The surface that this 69-residue minibinder covered on the yippee-like protein of Sesamum was made largely of strands and loops, with a patch of aromatic side chains and several charged groups. All structures described here were computed, and each verdict came from a prediction about the interface, with no affinity ever measured.

Target sequence: MGRLFLREFDQPIPDYLMCGSCQTPIALPEDFYCFSPDEVGVYGLVFQDRERRIINVLVDKAVRHRQVGGNKVADIYCIKCGEELGWKYIEADGAQLFIRDGMVQLRKDKVLRRHGDLIINGEAREAVQYHILY

Starting binder: NLRPLTDEEVLEVQDRVRNRILEIIKENPGVSKETVFEKVKIIIDKEVDPGLKEWFYYPSRNIIDDLLQ

Predicted complex (target, then binder):
């Protein structure tokens, strides 16, 4: 047993967002708060993280915090595979209504959603089938 | 309006839904969370493709919950 502990969501029917690279569970759709464009033209999915509901991520330490627009953010990574997933708002600037300190933005292109036996893109669009679990 | 929304249209609908939530609450003091959601759901159901509707339902409920504590 290594020192890495992965958490799971306890659900009778699986429904969660996961790292697109390694399928490690990350977030619940029910905690989704808003879409937020980023400055590189890829928009993200913003979630509440009250009571540590975002799981299996590493958050950059203060020395690596950076600015995105008027917001101070900490990049976040999948704890299992190290893939960059988005960021946590350390100091939200208040210009975006409903985005607050402590919320987590996951990049749309870095996550997949598991819903029952299906794996679909993070927005649940049906244009592309990603994976089916057996 | 059941075709997949573009990324810009997603943000546009999000703004309209958010503003409608605020408007309903302002115009109807004492309104229940359920009533606000039902009124907003009408907009979502008319404008958002079926594959994306949950991504408007969840945030609407969360925002309404926050505003009507």
């Amino acid at each position: 047993m290594g020192r890495l502990f992965l958490r799971e969501f306890d659900q009778p029917i699986p429904d969660y967002l996961m790292c697109g690279s390694c399928q490690t569970p990350i977030a619940l759709p029910e905690d989704f708060y808003c879409f937020s464009p980023d400055e590189v033209g890829v928009y993200g999915l913003v979630f509440q993280d009250r009571e540590r509901r975002i799981i299996n991520v590493l958050v950059d330490k203060a020395v690596r915090h950076r600015q995105v627009g008027g917001n101070k953010v900490a990049d976040i990574y999948c704890i299992k595979c190290g893939e960059e997933l988005g960021w946590k708002y350390i100091e939200a600037d208040g210009a975006q209504l409903f985005i607050r300190d402590g919320m987590v933005q996951l990049r749309k292109d870095k996550v997949l959603r598991r819903h029952g036996d299906l794996i679909i893109n993070g927005e649940a669009r049906e244009a592309v089938q990603y994976h089916i679990l057996y | 309006n059941l075709r997949p929304l573009t990324d810009e249209e997603v943000l546009e609908v999000q703004d309209r839904v958010r503003n409608r939530i605020l408007e309903i609450i302002k115009e109807n003091p004492g309104v229940s969370k359920e009533t606000v959601f039902e009124k907003v759901k009408i907009i979502i159901d008319k404008e958002v493709d079926p594959g994306l509707k949950e991504w408007f339902y969840y945030p609407s409920r969360n925002i309404i919950d926050d505003l009507l504590q």

The binder's first and third helices lay against target Phe32, Tyr33, Phe35, Tyr43 and Phe98, while its acidic side chains paired with target Arg100, Lys108 and Arg113. Each step made one or more replacements in the incumbent, the best binder so far, and was judged against it.

## Step 1: Position 18

Arg18→Ile, in the first helix, had a neutral predicted effect and was not kept. Isoleucine rested against target Phe98 as arginine had, suggesting that either hydrocarbon surface served in this setting. Elsewhere, binder Asp49 gained a salt bridge to target Arg125, without net benefit.

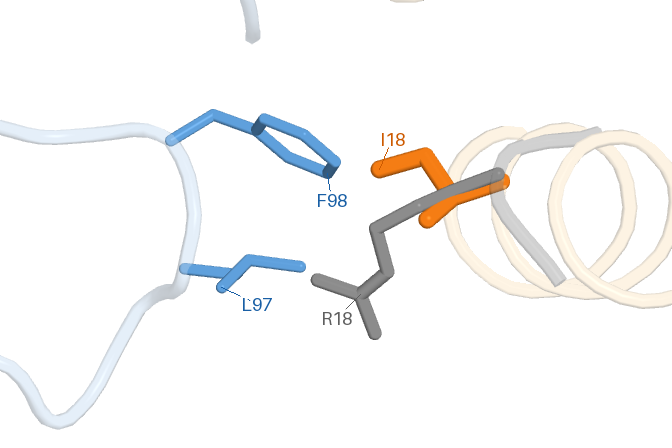
Arg18→Ile beside target Leu97 and Phe98, with the old side chain gray, the new one orange and the target's residues blue. Only one of the repeated predictions is pictured each time, with dashes for its possible hydrogen bonds; the text follows the consensus of the predictions, so the two can differ.

## Step 2: Position 5

Leu5→Asp, in the opening loop, left predicted stability about the same, and the incumbent stayed. The backbone hydrogen bond from this position to target Arg125 disappeared, as did the bond from binder Trp55 to the backbone of target Glu123. Neither seemed indispensable.

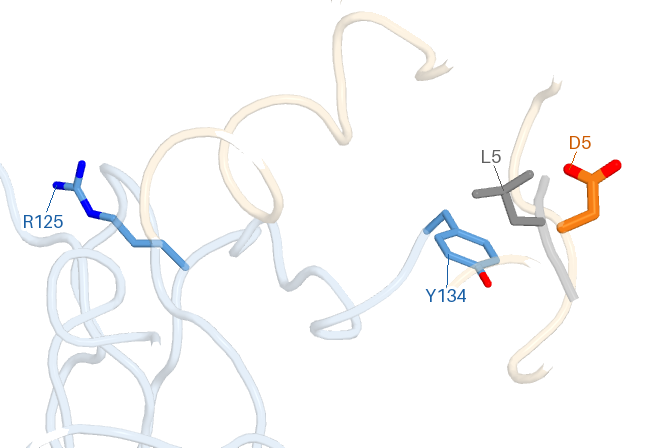
Leu5→Asp with target Arg125 and Tyr134.

## Step 3: Position 62

Asn62→Ile, in the third helix, was predicted to destabilize the complex. Asparagine had hydrogen-bonded to the backbone of target Glu30 and Phe32. Isoleucine touched target Asp31, Tyr33 and Gln48, but its side chain could form no such bonds, and binder Asp66 also lost its bond to target Tyr33. Nonpolar contact apparently made a poor substitute.

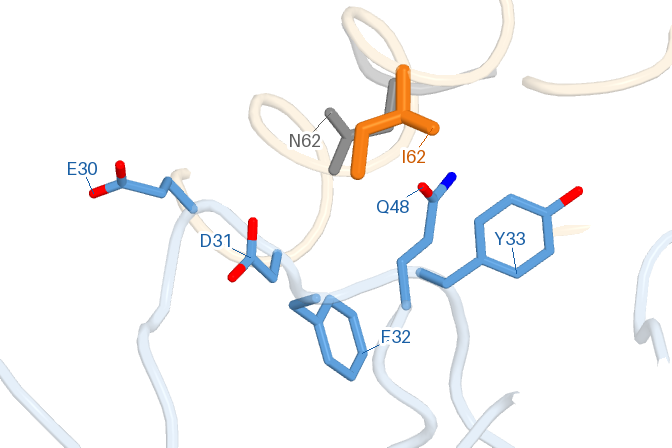
Asn62→Ile among target Glu30, Asp31, Phe32, Tyr33 and Gln48.

## Step 4: Position 18

The predicted effect of Arg18→Lys was neutral, so arginine remained. Lysine preserved both the positive charge and a long aliphatic stem, and it likewise lay against target Phe98.

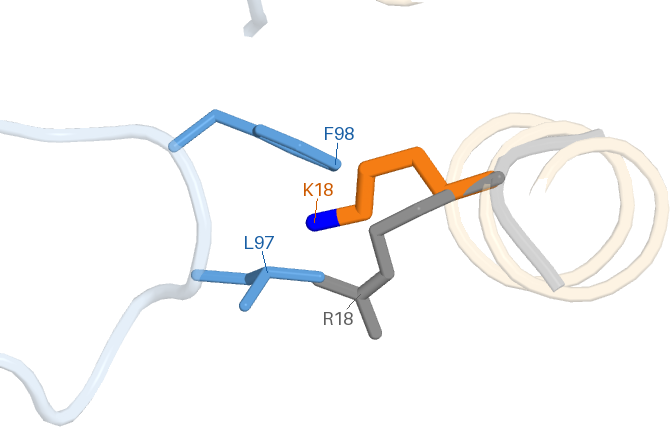
Arg18→Lys near target Leu97 and Phe98.

## Step 5: Position 51

Gly51→Phe made no appreciable difference to predicted stability and was set aside. Like glycine, the ring only grazed target Glu123, Ala124 and Arg125. The added bulk on the third helix seemed to find neither a pocket nor an obstacle.

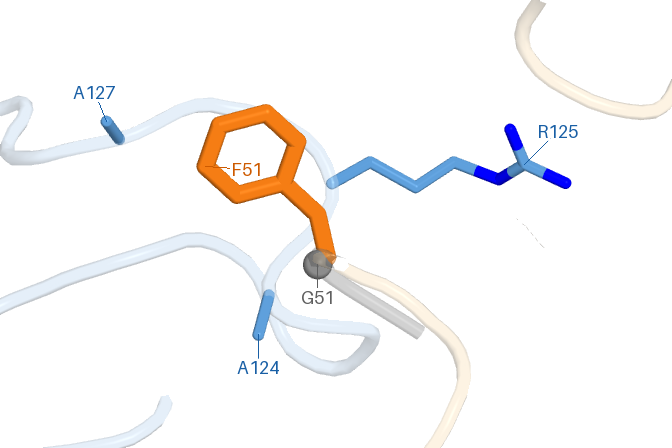
Gly51→Phe with target Ala124, Arg125 and Ala127.

## Step 6: Position 54

For Glu54→Tyr, the predicted effect was negative. The third-helix glutamate had formed a salt bridge with target Arg113, whereas the uncharged tyrosine found no lasting partner. Loss of the charge pair was the likely cost, and a new hydrogen bond from binder Arg18 to the backbone of target Leu97 did not offset it.

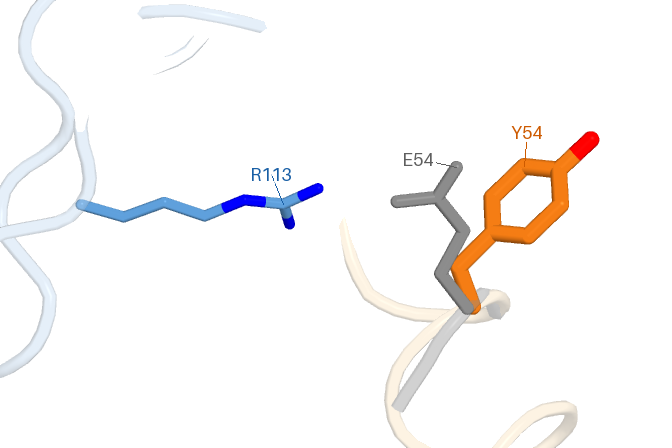
Glu54→Tyr beside target Arg113.

## Step 7: Position 55

Trp55→Leu was predicted to make the complex less stable. From the third helix, tryptophan had reached target Leu17, Pro29, Phe32, Phe35, Phe47, Gly122 and Glu123, hydrogen-bonding to the backbone of the last. Leucine met only target Phe32, Glu123 and Ala124, and was probably too small for this broad, largely hydrophobic site.

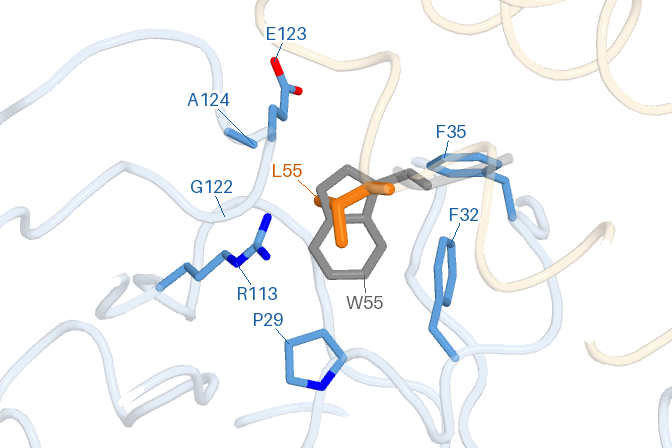
Trp55→Leu amid target Pro29, Phe32, Phe35, Gly122, Glu123 and Ala124.

## Step 8: Positions 22, 54 and 66

Together, Leu22→His, Glu54→Pro and Asp66→Ser were predicted to destabilize the complex severely. The variant could not be placed reliably, so its contacts were unknown. Binder Leu22 had only brushed target Leu97, but the two acids had paired with target Arg113 and Arg100. Removing both charges and putting proline in a helix were plausible causes, though their shares could not be separated.

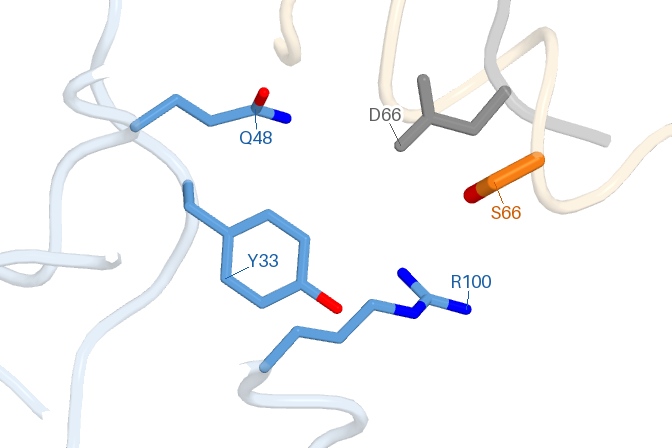
Asp66→Ser with target Tyr33, Gln48 and Arg100.

## Step 9: Positions 11, 54 and 62

Leu11→Ile, Glu54→Lys and Asn62→Asp had a strongly negative predicted effect, and no dependable binding geometry emerged. Lysine may have repelled target Arg113, aspartate lacked the amide that could donate hydrogen bonds to the target backbone, and isoleucine may have fitted differently against target Phe35, Pro37 and Tyr43. No one replacement could be blamed.

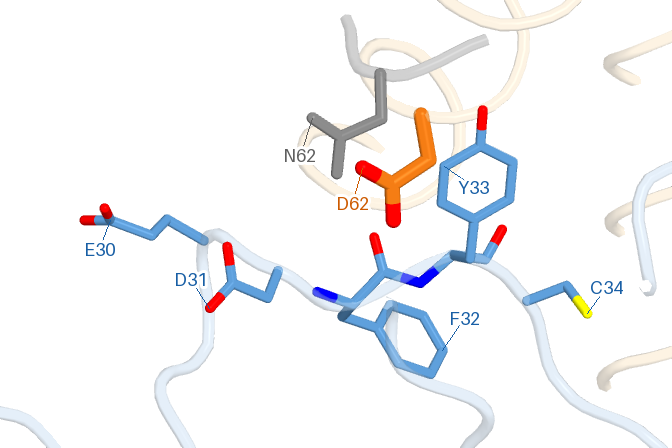
Asn62→Asp, with the variant laid onto the earlier design's pose, beside target Glu30 through Cys34.

## Step 10: Positions 4, 11 and 55

Pro4→Ala, Leu11→Phe and Trp55→Tyr were predicted to stabilize the complex, and all three entered the new incumbent. Alanine, like proline, scarcely reached target Arg125. On the first helix, phenylalanine kept leucine's contacts with target Phe35, Pro37 and Tyr43 and added Ser36.

Tyrosine covered less of the hydrophobic site than tryptophan, but still met target Phe32 and Phe35 and hydrogen-bonded to target Arg113 and the Gly122 backbone. Binder Leu52 also gained contact with target Phe35. Fuller packing around that ring, the new polar bonds, or both might have accounted for the gain.

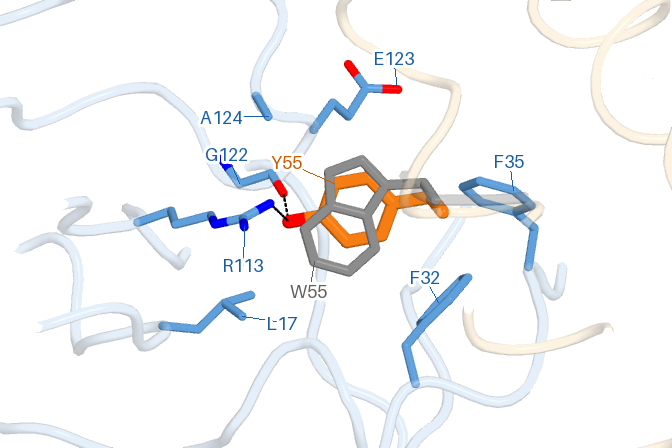
Trp55→Tyr among target Leu17, Phe32, Phe35, Arg113, Gly122 and Glu123.

## Step 11: Position 18

Arg18→Ile, repeated in the new incumbent, was predicted to destabilize the complex greatly. Isoleucine still touched target Phe98 but lacked the hydrogen bond that arginine now made to the backbone of target Leu97. The binder shifted, losing bonds to target Arg125 and Gly122 and the contact between its Leu52 and target Phe35. A replacement tolerated in one background had become costly in another.

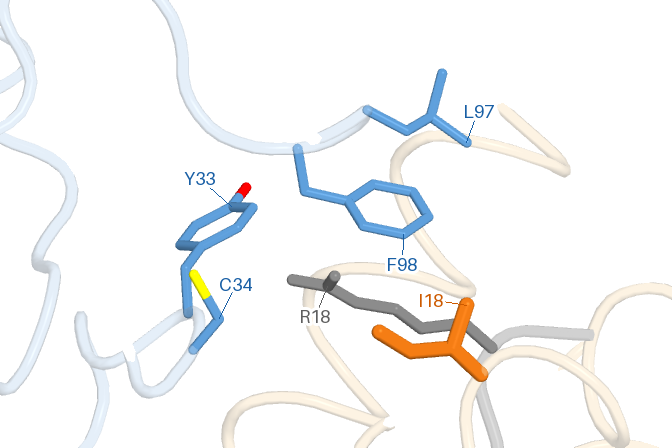
Arg18→Ile with target Tyr33, Cys34, Leu97 and Phe98.

## Step 12: Position 63

The predicted effect of Ile63→Val was large and negative. Isoleucine on the third helix had spanned target Tyr33 and Phe98, while valine, one carbon smaller, reached only Tyr33. Binder Leu52 also parted from target Phe35. Bridging the two aromatic rings appeared to require the longer branch.

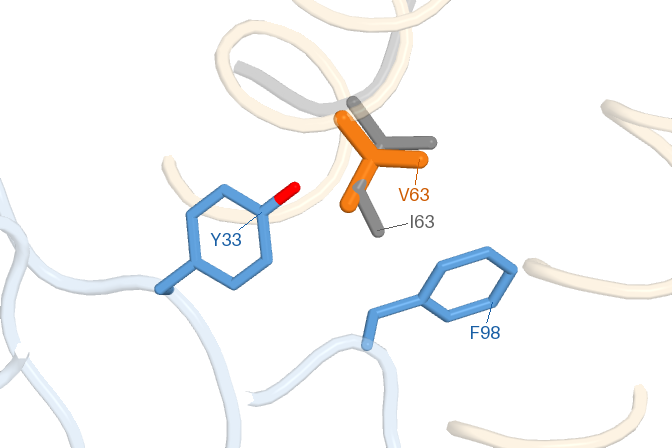
Ile63→Val beside target Tyr33 and Phe98.

## Step 13: Position 18

Arg18→Gln had a positive predicted effect and was carried forward. Glutamine stayed against target Phe98 yet gave up the bond to the target Leu97 backbone, so loss of that bond alone could not explain step 11. An unbranched, neutral polar chain may have suited the site, but the contacts did not reveal why.

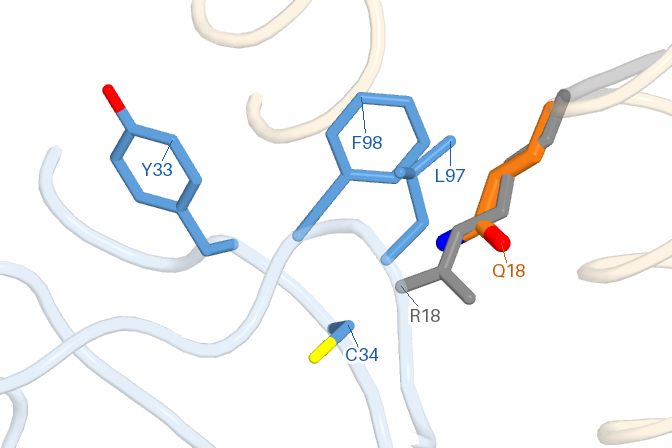
Arg18→Gln near target Tyr33, Cys34, Leu97 and Phe98.

## Step 14: Positions 7, 10 and 51

Asp7→Leu, Val10→Phe and Gly51→Val were predicted to destabilize the complex sharply. Leucine retained contact with target Tyr43 but forfeited the salt bridge to target Lys108. Phenylalanine extended from target Phe35 to Tyr43, and the new valine had no steady partner. The binder moved and lost its polar links to target Arg125. Lost charge pairing and crowding along the first helix were both possible causes.

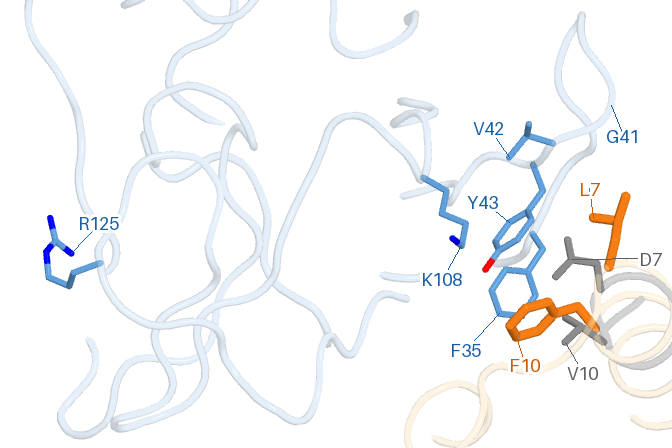
Asp7→Leu and Val10→Phe with target Phe35, Tyr43, Lys108 and Arg125.

## Step 15: Position 59

Pro59→Ser was predicted to stabilize the complex and joined the incumbent. Proline had rested on target Phe32 and Tyr33; serine kept the first contact and hydrogen-bonded to the backbone of the second. Binder Leu67 now reached target Phe98, although binder Tyr55 lost its bond to target Arg113. The new bond probably helped, and restoring a backbone NH may also have eased the third helix.

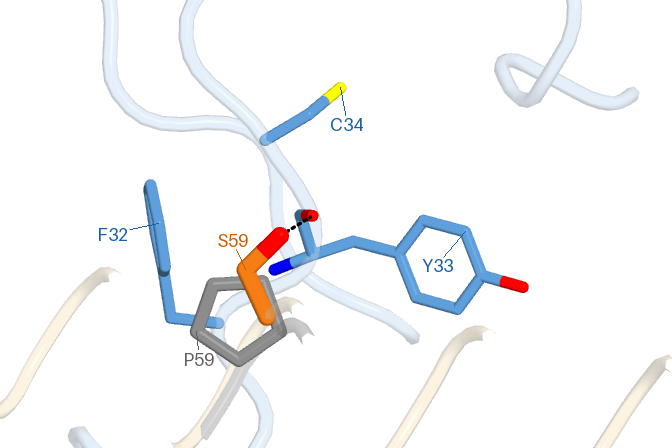
Pro59→Ser beside target Phe32, Tyr33 and Cys34.

## Step 16: Positions 4, 55 and 56

Ala4→Gly, Tyr55→Phe and Phe56→Tyr were neutral in their combined predicted effect and were not adopted. Without a hydroxyl, binder residue 55 lost its bond to target Gly122 and settled among target Pro29, Phe32, Leu45, Ile132 and Leu133, perhaps trading polar for hydrophobic contact. The new tyrosine still lay on target Phe35, and glycine made no lasting contact.

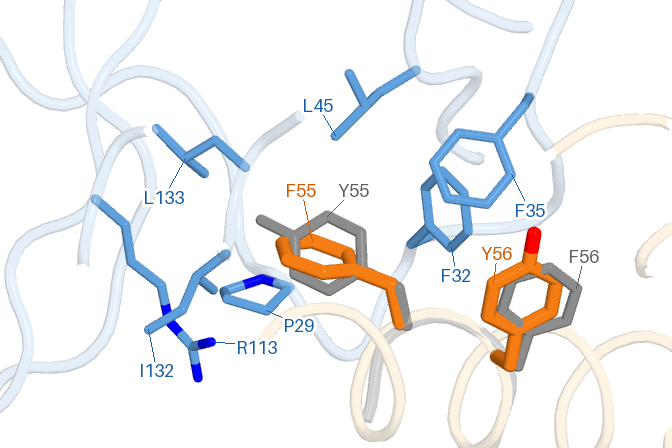
Tyr55→Phe and Phe56→Tyr among target Pro29, Phe32, Phe35, Leu45, Ile132 and Leu133.

## Step 17: Position 54

With Glu54→Asp, predicted stability was essentially unchanged, and glutamate stayed. The shorter acid preserved the salt bridge to target Arg113 and no longer sat close to the like charge of target Asp15. Read alongside step 6, this suggested that charge mattered more than length.

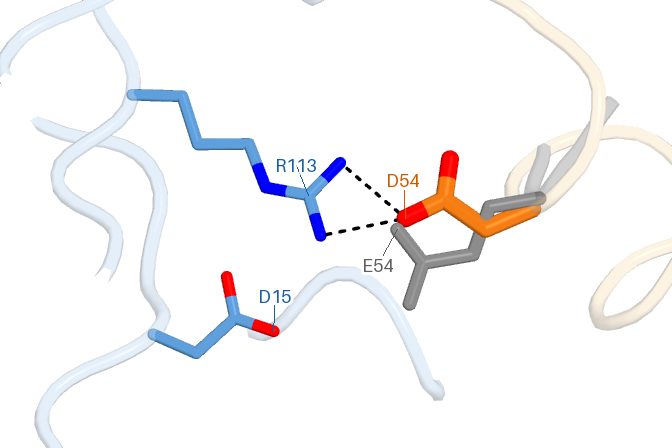
Glu54→Asp with target Asp15 and Arg113.

## Step 18: Positions 3, 21 and 49

Arg3→Pro, Ile21→Met and Asp49→Glu were predicted neither to stabilize nor to destabilize the complex, leaving the incumbent in place. The first two positions had no persistent target contact before or after. In the loop at position 49, glutamate failed to keep aspartate's salt bridge to target Arg125, which hinted that this pair contributed little.

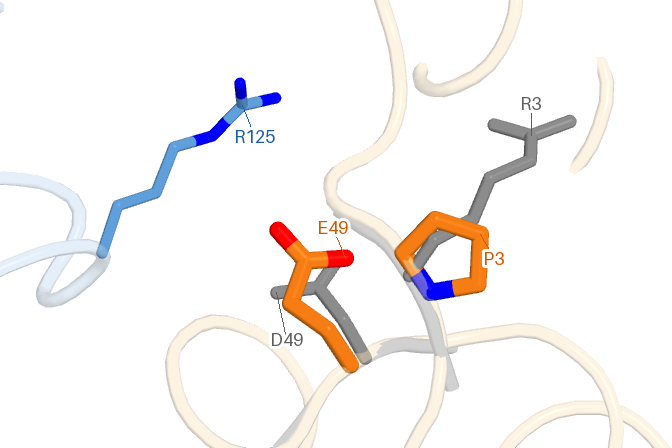
Asp49→Glu and Arg3→Pro with target Arg125.

## Step 19: Position 51

Gly51→Ala had a negligible predicted effect and was not retained. Alanine skimmed target Ala127 in place of target residues 123 to 125. Binder Asp49, Leu52 and Tyr55 lost interactions with target Arg125, Glu123 and Gly122, respectively, again suggesting that this target loop accepted several arrangements.

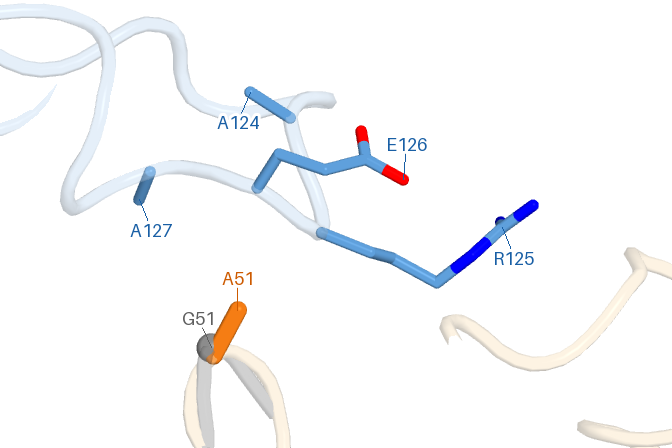
Gly51→Ala near target Ala124, Arg125, Glu126 and Ala127.

## The final design

The best design overall was the incumbent from step 15, which carried Pro4→Ala, Leu11→Phe, Arg18→Gln, Trp55→Tyr and Pro59→Ser. Its interface was modelled with confidence, and the predicted effect relative to the start was strongly positive.

Final binder: NLRALTDEEVFEVQDRVQNRILEIIKENPGVSKETVFEKVKIIIDKEVDPGLKEYFYYSSRNIIDDLLQ

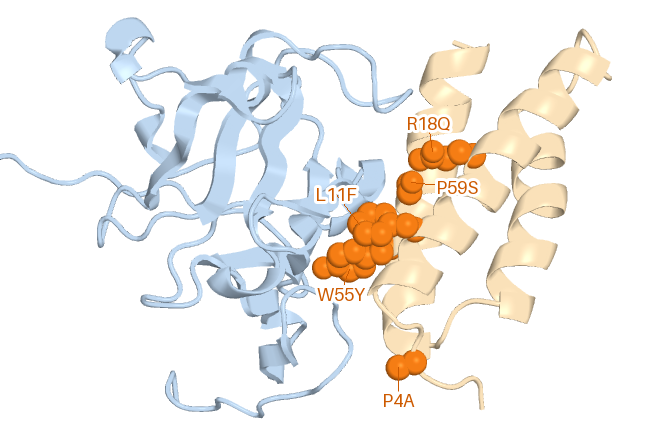
The whole final complex, with the target pale blue, the binder pale orange and side chains that differ from the start as orange spheres.

## What the target favored

The predictions favored broad hydrophobic cover of the target's aromatic patch. On the binder, this meant an aromatic ring at position 55 against target Phe32, and isoleucine at 63 spanning target Tyr33 and Phe98. Binder Val10, Phe11, Leu52 and Phe56 surrounded target Phe35, though none was tested alone.

They also favored polar side chains able to bond to the target backbone, namely serine at 59 and asparagine at 62, and the unvaried binder Gln14 made a similar bond. Glutamine was preferred at 18, beside target Phe98, and either acid served at 54, opposite target Arg113. Binder Asp7 and Asp66 paired with basic target residues and seemed worth keeping, although they were changed only in combinations.

The replacements to avoid, by these predictions, were leucine at 55, valine at 63, isoleucine at 62, loss of the acid at 54 and, depending on the background, isoleucine at 18. Changes in the binder's opening loop, or at position 51 alone, were tolerated but showed no predicted gain of their own.